User: The target is a hemerythrin-like domain-containing protein from Acidihalobacter, or possibly one domain of it.

Target sequence: MNHFDQAFLGEHREMEARLEGLEELAGGGHWDKAAEIVARQKAHLVHHIDVEERIVYPAFETVADDEGRRTLAFLRKRHQELPVFFDELADAVAAHDHQDVQDTLQTLLRIVADHHATEERDVFPLFEPESRLQAVGERAASELEGAV

My starting binder is an antibody Fv, numbered sequentially along each of its heavy and light chains: VH: EVKLHQSGAELVNPGASVKISCKAPGYSFFGNTIEWVKQRPGHGLEWIGEIRPGTGNTNYNEKFKDKATFTADTSSNTAYMQLSSLTSDDSAVYYCAKDFGAYWGQGTTVTVSS VL: DIELTQSPSSMYASLGERVTITCKASQDILDKLNWFQQKPGKSPKTLIYHNYNLNDGVPSRFSGSGSGQDYSLIISSLEFEDMGIYYCLQELLMRWTFGGGTKLELK

Backbone model:
């Protein structure tokens, strides 16, 4: 697994795992911990989106055909929507509303899983080793890892 | 504008294998995914799986994992599906598609003789 | 797998009539629904992708509507060449499933 995959797939799996764990925390009444995790994951999401929008997506666009451009338009639309869903989840957690957390989290998990799968199938393979985008992918991975 | 051209009809014996081709002449499909679909009367349409020709990565419907094998030759812009251990249940029209189904091949009829 | 239920299974309609075909998914498919048409003995022709996007060369009388689990294909004014079988297709999480089809015939 190259540096790009370690950074980006690693963050995808971590976010998925952290979000999946929220149902247990809320169910057990661990609302302060749940709120902390939602806030942390939103911060990681915003940083992840920023690196993708500034570095990954523009590089992909230089080599994309019409199919790739349509995929990218869909992915960018999801980037606009995702922070709003995190805010809805944060509101549900702050309200200590078990049903609202469950409903909102189900929707968010589905969106995140589909978004990640789309990137992993259609975008990330263009940054593999020995590709013409390898150097850009290396820069993106370093930027993703360097932020706090 | 994009045309997917599939290989011709096949009449084969039970237990044999066939290899169906899907070519996108005059159009590169690097960075694209080629989907494979089976169509039979009374069974509707079934997704077999997909291949990304640029990387060789495949994703199979579990139902077809032991039946179908995808390969690709990027130098000729051709994707292939091999069907093995053919039975009468494999008699169908097989399609390739790309770009969310925006482009479909003309179909390849496979007939497994009884 | 995600099941798609189309309605009706068949219908007759007159030229100029507004036609609505529905597709219900067993779970939210996040607008990853496509519509295609197939004429007898021919390959499929995609009309709509990702629910809202008209495919190149497809007449503007075709449109998609709905969201979540409930989607519709609309033909605003039926033309002679619109006869055939219509299918919905979903692609959530990189897995395709198909509706059972709706046969549209001229009255």
């Amino acid at each position: 697994m190259n540096h790009f995959d370690q950074a980006f797939l690693g963050e995808h799996r971590e976010m998925e795992a952290r979000l999946e764990g929220l149902e247990e925390l809320a169910g057990g009444g661990h609302w302060d911990k749940a709120a902390e995790i939602v806030a942390r994951q939103k911060a990681h999401l915003v940083h992840h989106i920023d690196v993708e929008e500034r570095i990954v997506y523009p590089a992909f666009e230089t080599v994309a055909d019409d199919e790739g451009r349509r995929t990218l338009a869909f992915l960018r639309k999801r980037h606009q929507e995702l922070p709003v869903f995190f805010d809805e989840l944060a509101d549900a957690v702050a309200a200590h509303d078990h049903q609202d957390v469950q409903d909102t989290l189900q929707t968010l998990l589905r969106i995140v899983a589909d978004h990640h799968a789309t990137e992993e199938r259609d975008v990330f393979p263009l940054f593999e080793p020995e590709s013409r985008l390898q150097a850009v992918g290396e820069r993106a991975a370093s930027e993703l890892e360097g932020a706090v | 504008e994009v045309k997917l051209h599939q290989s011709g009809a096949e009449l084969v014996n039970p237990g044999a294998s066939v290899k169906i081709s899907c070519k996108a002449p005059g159009y590169s499909f690097f960075g694209n995914t080629i989907e494979w679909v089976k169509q039979r009367p009374g069974h509707g349409l079934e997704w077999i799986g997909e291949i990304r020709p640029g990387t060789g990565n495949t994703n199979y419907n579990e139902k077809f994992k032991d039946k179908a094998t995808f390969t690709a030759d990027t130098s000729s812009n051709t994707a292939y599906m091999q069907l093995s251990s053919l039975t009468s249940d494999d008699s169908a029209v097989y399609y390739c598609a790309k770009d969310f189904g925006a482009y479909w091949g003309q179909g390849t009829t496979v007939t497994v003789s009884s | 797998d995600i099941e798609l239920t189309q309605s009706p299974s068949s219908m007759y309609a007159s030229l100029g009539e507004r036609v609505t075909i529905t597709c219900k998914a067993s779970q939210d498919i996040l607008d990853k629904l496509n519509w295609f048409q197939q004429k007898p003995g021919k390959s499929p022709k995609t009309l709509i992708y990702h629910n809202y996007n008209l495919n190149d060369g497809v007449p503007s009388r075709f449109s998609g509507s709905g969201s979540g689990q409930d989607y519709s294909l609309i033909i605003s004014s039926l033309e002679f060449e619109d006869m055939g079988i219509y299918y919905c297709l979903q692609e959530l999480l990189m897995r395709w499933t198909f509706g059972g089809g709706t046969k549209l015939e001229l009255k």

What is the site like?

Model: It is almost entirely helical. One stretch of the target runs from loop residue D65 through E67, R70, T71, F74, K77, R78 and E81 to F85. Another runs from T107 through R110, I111, A113, D114, A117, T118, R121, D122 and P125 to L126. Charges of both signs sit among nonpolar patches. All the structures and binding effects here are computed, and none is measured.

User: Is replacing L with G at light position 92 likely to harm binding?

Model: Yes, likely very harmful. Light L92, in CDR-L3, packs against the target's R110 and D114, and the glycine variant has no reliable modelled pose. Removing the side chain probably costs that packing and may also loosen the loop.

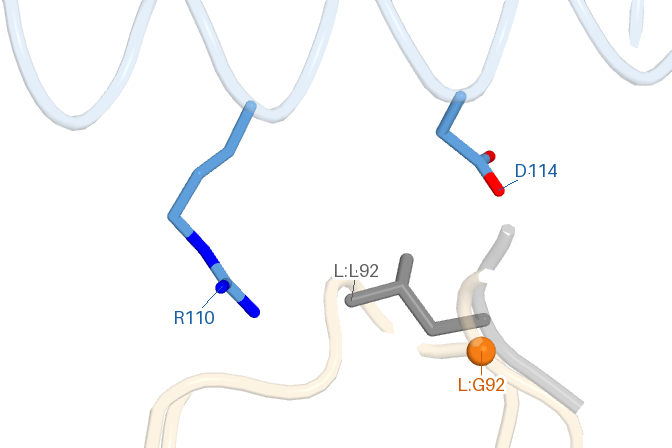
L to G at light position 92 beside target R110 and D114, with the old side chain gray, the new one orange and target residues blue. These views use one predicted model apiece and draw its polar contacts as dashes; some don't hold up in repeat predictions, and the text doesn't count them.

User: What's the predicted binding outcome of Y to F at light position 49?

Model: A predicted reduction. This framework tyrosine lies against target R70, and with phenylalanine no placement of the binder is convincing. Only the hydroxyl is removed, so a polar tip seems useful beside the arginine, although the starting contacts show only packing there.

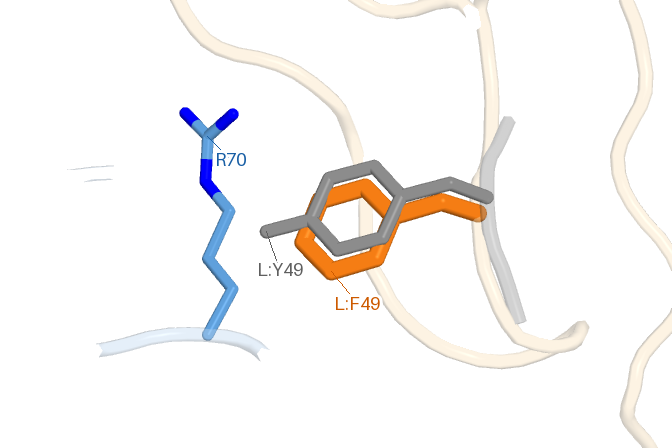
Y to F at light position 49, with target R70.

User: Would ordering K to R at light position 32 be expected to give me a better binder than I have now?

Model: Yes, a better binder by prediction. In CDR-L1, the lysine packs against target F74 and D114, forms a salt bridge with D114 and hydrogen-bonds to T118. Arginine keeps all this except the packing on D114, while light D56 comes near the like-charged target D66. These contacts don't explain the gain, though arginine's broad, flat charged group may fit the acid and the ring better. This variant becomes the best design so far.

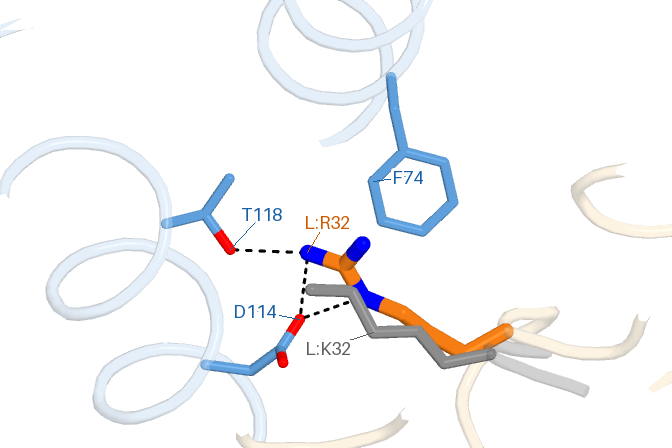
K to R at light position 32, with target F74, D114 and T118.

User: Sort R to S at light position 32 into a predicted bin: stronger binder, weaker binder or no change.

Model: A much weaker binder, as modelled, with no dependable pose. Serine is uncharged and probably too short to replace the arginine's contacts with target F74, D114 and T118. The arginine stays.

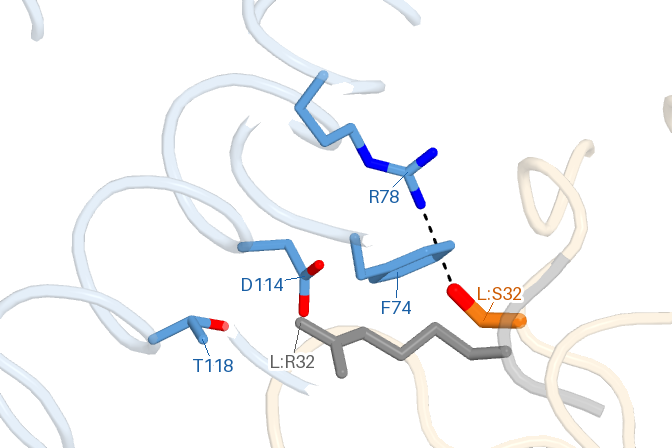
R to S at light position 32, with target F74, R78, D114 and T118.

User: Does the variant with Y to W at heavy position 103 show enhanced predicted affinity over the best design so far?

Model: No, predicted affinity is comparable. Either ring at this CDR-H3 position only grazes target R70, so the extra bulk seems to have little to work with. Heavy N32 gains a hydrogen bond to target D65 without apparent benefit, and the tyrosine is kept.

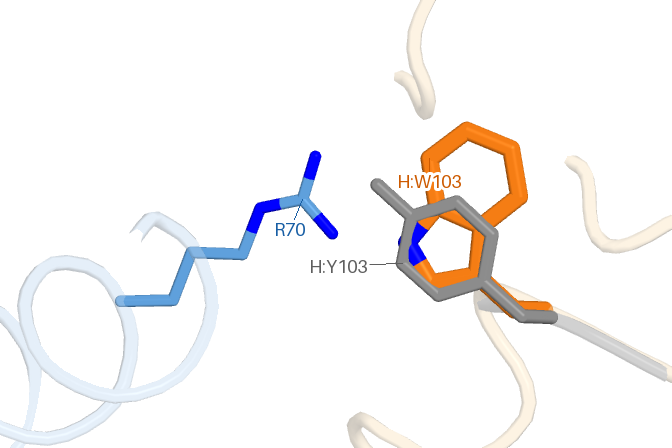
Y to W at heavy position 103, with target R70.

User: What happens to modelled binding when the binder carries R to M at light position 32?

Model: Binding probably deteriorates sharply, and the pose becomes uncertain. Methionine is long and flexible, but it cannot form arginine's salt bridge with target D114 and is a poor hydrogen-bond partner for T118. Length alone appears insufficient.

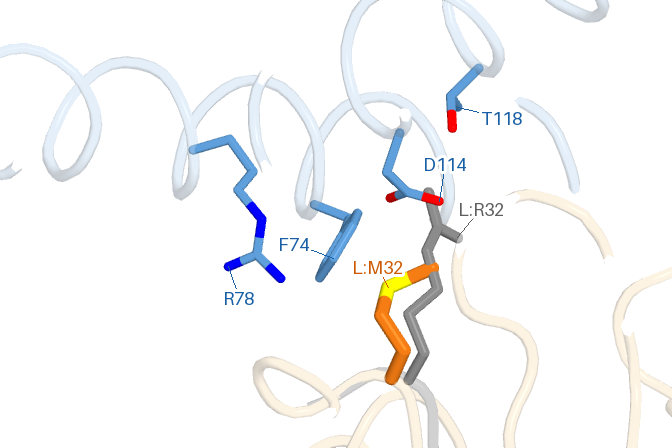
R to M at light position 32, with target F74, R78, D114 and T118.

User: Is R to L at light position 32 likely to be harmful to binding?

Model: Yes, likely severely so. Leucine could in principle pack against target F74 as arginine does, but it offers D114 and T118 nothing polar, and no trustworthy pose emerges. Serine, methionine and leucine all lack the charge that lysine and arginine share, which suggests this position needs a long, positive side chain. Light R32 remains.

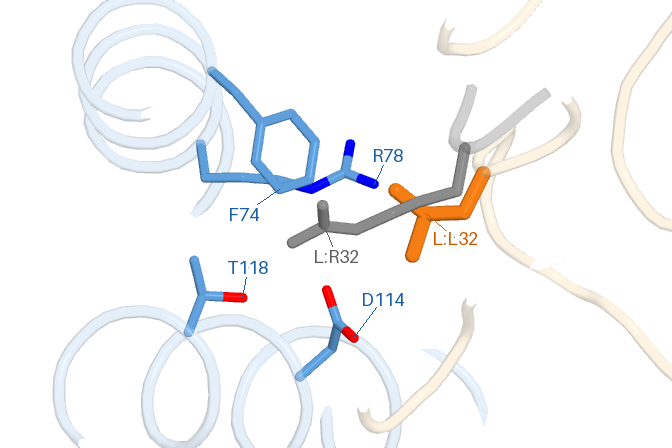
R to L at light position 32, with target F74, R78, D114 and T118.

User: What binding outcome is expected from M to L at light position 94?

Model: A computed improvement. Both side chains at this CDR-L3 position pack against target A117 and R121. Leucine is branched and less flexible, so it may settle there at less cost. Elsewhere, heavy R52 no longer packs against the like-charged target R121, and light D56 no longer sits close to target D66. Reduced repulsion could therefore contribute too. Leucine joins light R32 in the best design so far.

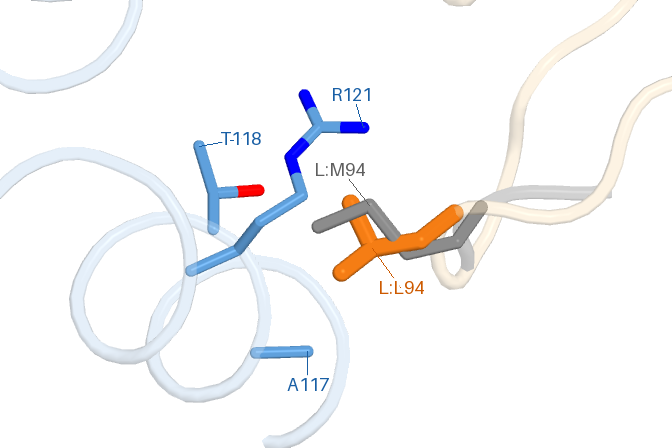
M to L at light position 94, with target A117, T118 and R121.

User: If I order R to Y at heavy position 52, should I expect a better binder?

Model: No, expect a worse binder. This CDR-H2 arginine packs against target D122, forms a salt bridge with it and hydrogen-bonds to the backbone of R121 and D122. With tyrosine, the binder takes a different pose, where the new residue packs against target D114 and hydrogen-bonds to T118 and to the backbone of both. Those contacts apparently don't make up for losing the charge pair and the earlier arrangement, so the arginine stays.

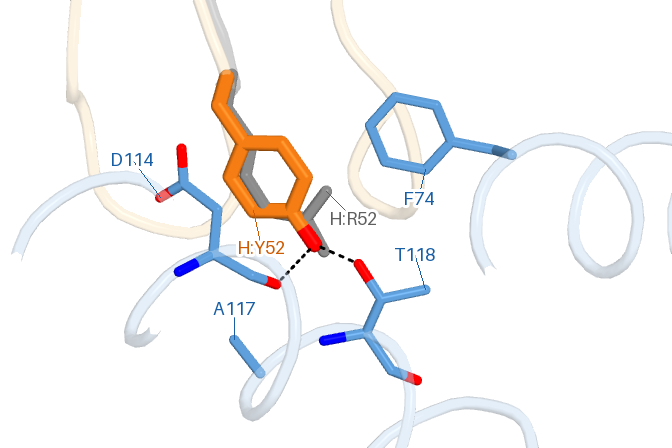
R to Y at heavy position 52, with the old binder laid onto the new pose and target F74, D114, A117 and T118 drawn.

User: Which predicted bin takes L to F at light position 30: stronger, weaker or no change?

Model: Stronger binder, in the prediction. The CDR-L1 leucine packs against target R110 and I111, and its backbone hydrogen-bonds to R78. Phenylalanine keeps these contacts and also reaches F85 and T107, so the larger ring plausibly covers a nonpolar patch more fully.

Other changes may contribute. Heavy N32 gains a hydrogen bond to target E67, heavy E35 gains a salt bridge with R121, and light R32 packs against D114. Meanwhile, heavy F30 loses its packing on target L126, and light L92 its packing on R110. This variant is now the best design so far.

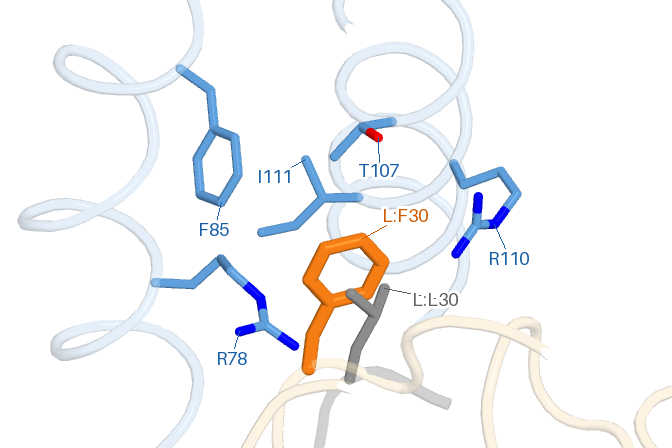
L to F at light position 30, with target R78, F85, T107, R110 and I111.

User: Is modelled affinity enhanced over the best design so far with D to G at light position 31?

Model: No, modelled affinity is greatly diminished. This CDR-L1 aspartate forms a salt bridge with target K77, despite lying near the like-charged E81. Glycine makes no lasting contact with the target. The bridge probably outweighs the repulsion, and glycine may also unsettle the loop holding light F30 and R32. The aspartate is kept.

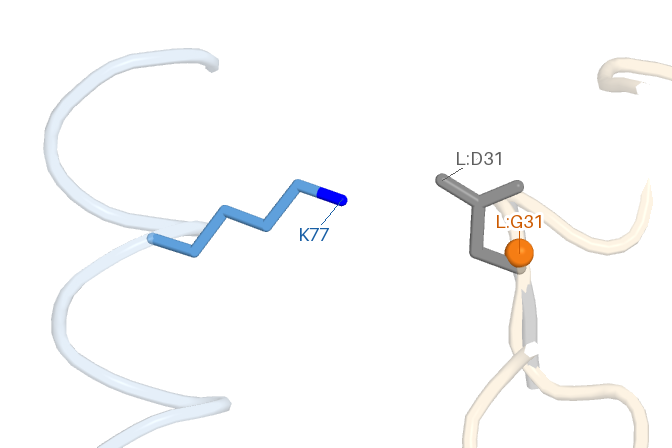
D to G at light position 31, with target K77.

User: What is expected to happen to binding with R to Q at heavy position 52?

Model: Binding probably falls steeply. In the best design so far, the arginine forms a salt bridge with target D122, hydrogen-bonds to the backbone of R121 and packs against P125. The glutamine variant finds no credible pose. Glutamine can hydrogen-bond, as tyrosine can, but neither is positive, so the charge pair with D122 looks important. Heavy R52 stays.

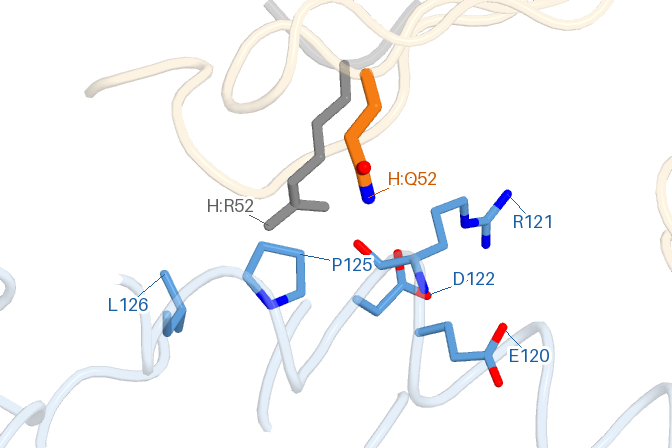
R to Q at heavy position 52, with the variant laid onto the earlier design's pose and target E120, R121, D122, P125 and L126 drawn.

User: Is F to D at heavy position 100 likely to hurt binding?

Model: No, likely neutral. The CDR-H3 phenylalanine rests against target T71. Aspartate gives that up and forms a salt bridge with R121, but also sits near the negative E67. The gain and the costs may roughly cancel, and the replacement is not carried forward.

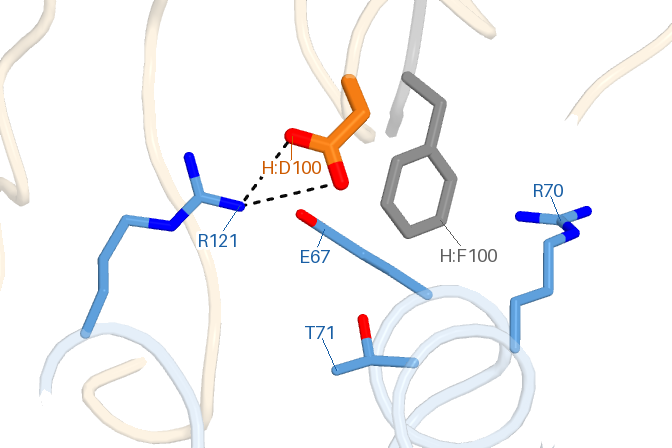
F to D at heavy position 100, with target E67, R70, T71 and R121.

User: What's the computed binding outcome of F to Y at heavy position 100?

Model: No meaningful shift is predicted. Tyrosine keeps the packing on target T71 and adds a hydrogen bond to it, while heavy R52 gains packing on target R121. The new bond may merely replace one with water. Given the aspartate result, this position seems tolerant, and phenylalanine stays.

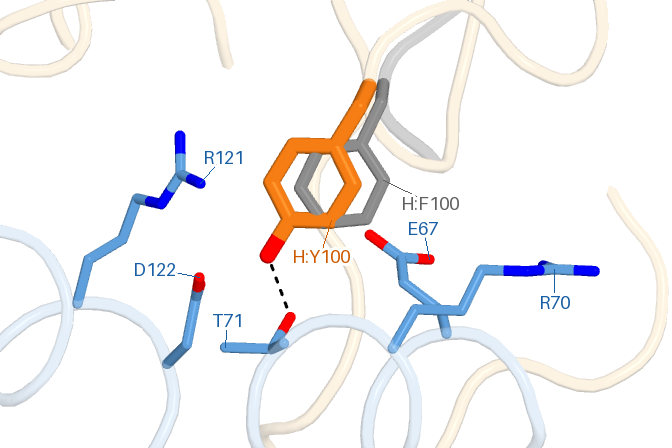
F to Y at heavy position 100, with target E67, R70, T71, R121 and D122.

User: Which design is best overall?

Model: The one with three light-chain replacements: L to F at position 30, K to R at position 32 and M to L at position 94. It is predicted to bind far better than the start, with a confidently modelled interface.

Final sequence: VH: EVKLHQSGAELVNPGASVKISCKAPGYSFFGNTIEWVKQRPGHGLEWIGEIRPGTGNTNYNEKFKDKATFTADTSSNTAYMQLSSLTSDDSAVYYCAKDFGAYWGQGTTVTVSS VL: DIELTQSPSSMYASLGERVTITCKASQDIFDRLNWFQQKPGKSPKTLIYHNYNLNDGVPSRFSGSGSGQDYSLIISSLEFEDMGIYYCLQELLLRWTFGGGTKLELK

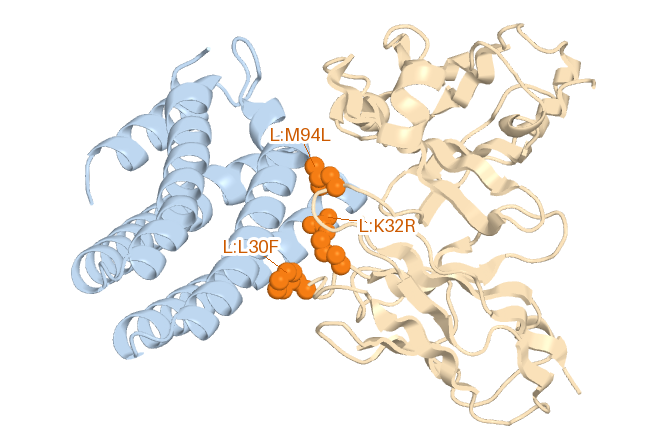
The whole final complex, with the target pale blue, the binder pale orange and the side chains that differ from the start as orange spheres.

User: What does this target want from a binder?

Model: The predictions favor matched charges with nonpolar packing beside them. On the light chain, they favor an aromatic ring at position 30 against target F85, T107, R110 and I111, aspartate at 31 facing K77, and arginine at 32 meeting F74, D114 and T118. They also favor leucine at 92 against target D114, leucine at 94 against A117 and R121, and tyrosine at 49, which hydrogen-bonds to R70 in the final model.

On the heavy chain, they favor arginine at 52 paired with target D122. Heavy E35 and E50 also pair with target R121, heavy K98 with E67, and heavy D99 and light D56 with R70, though no variant tests these residues. Heavy positions 100 and 103 tolerate the replacements tried without predicted gain.

The changes to avoid, by these predictions, are uncharged residues at light 32 or heavy 52, glycine at light 31 or 92, and loss of the hydroxyl at light 49.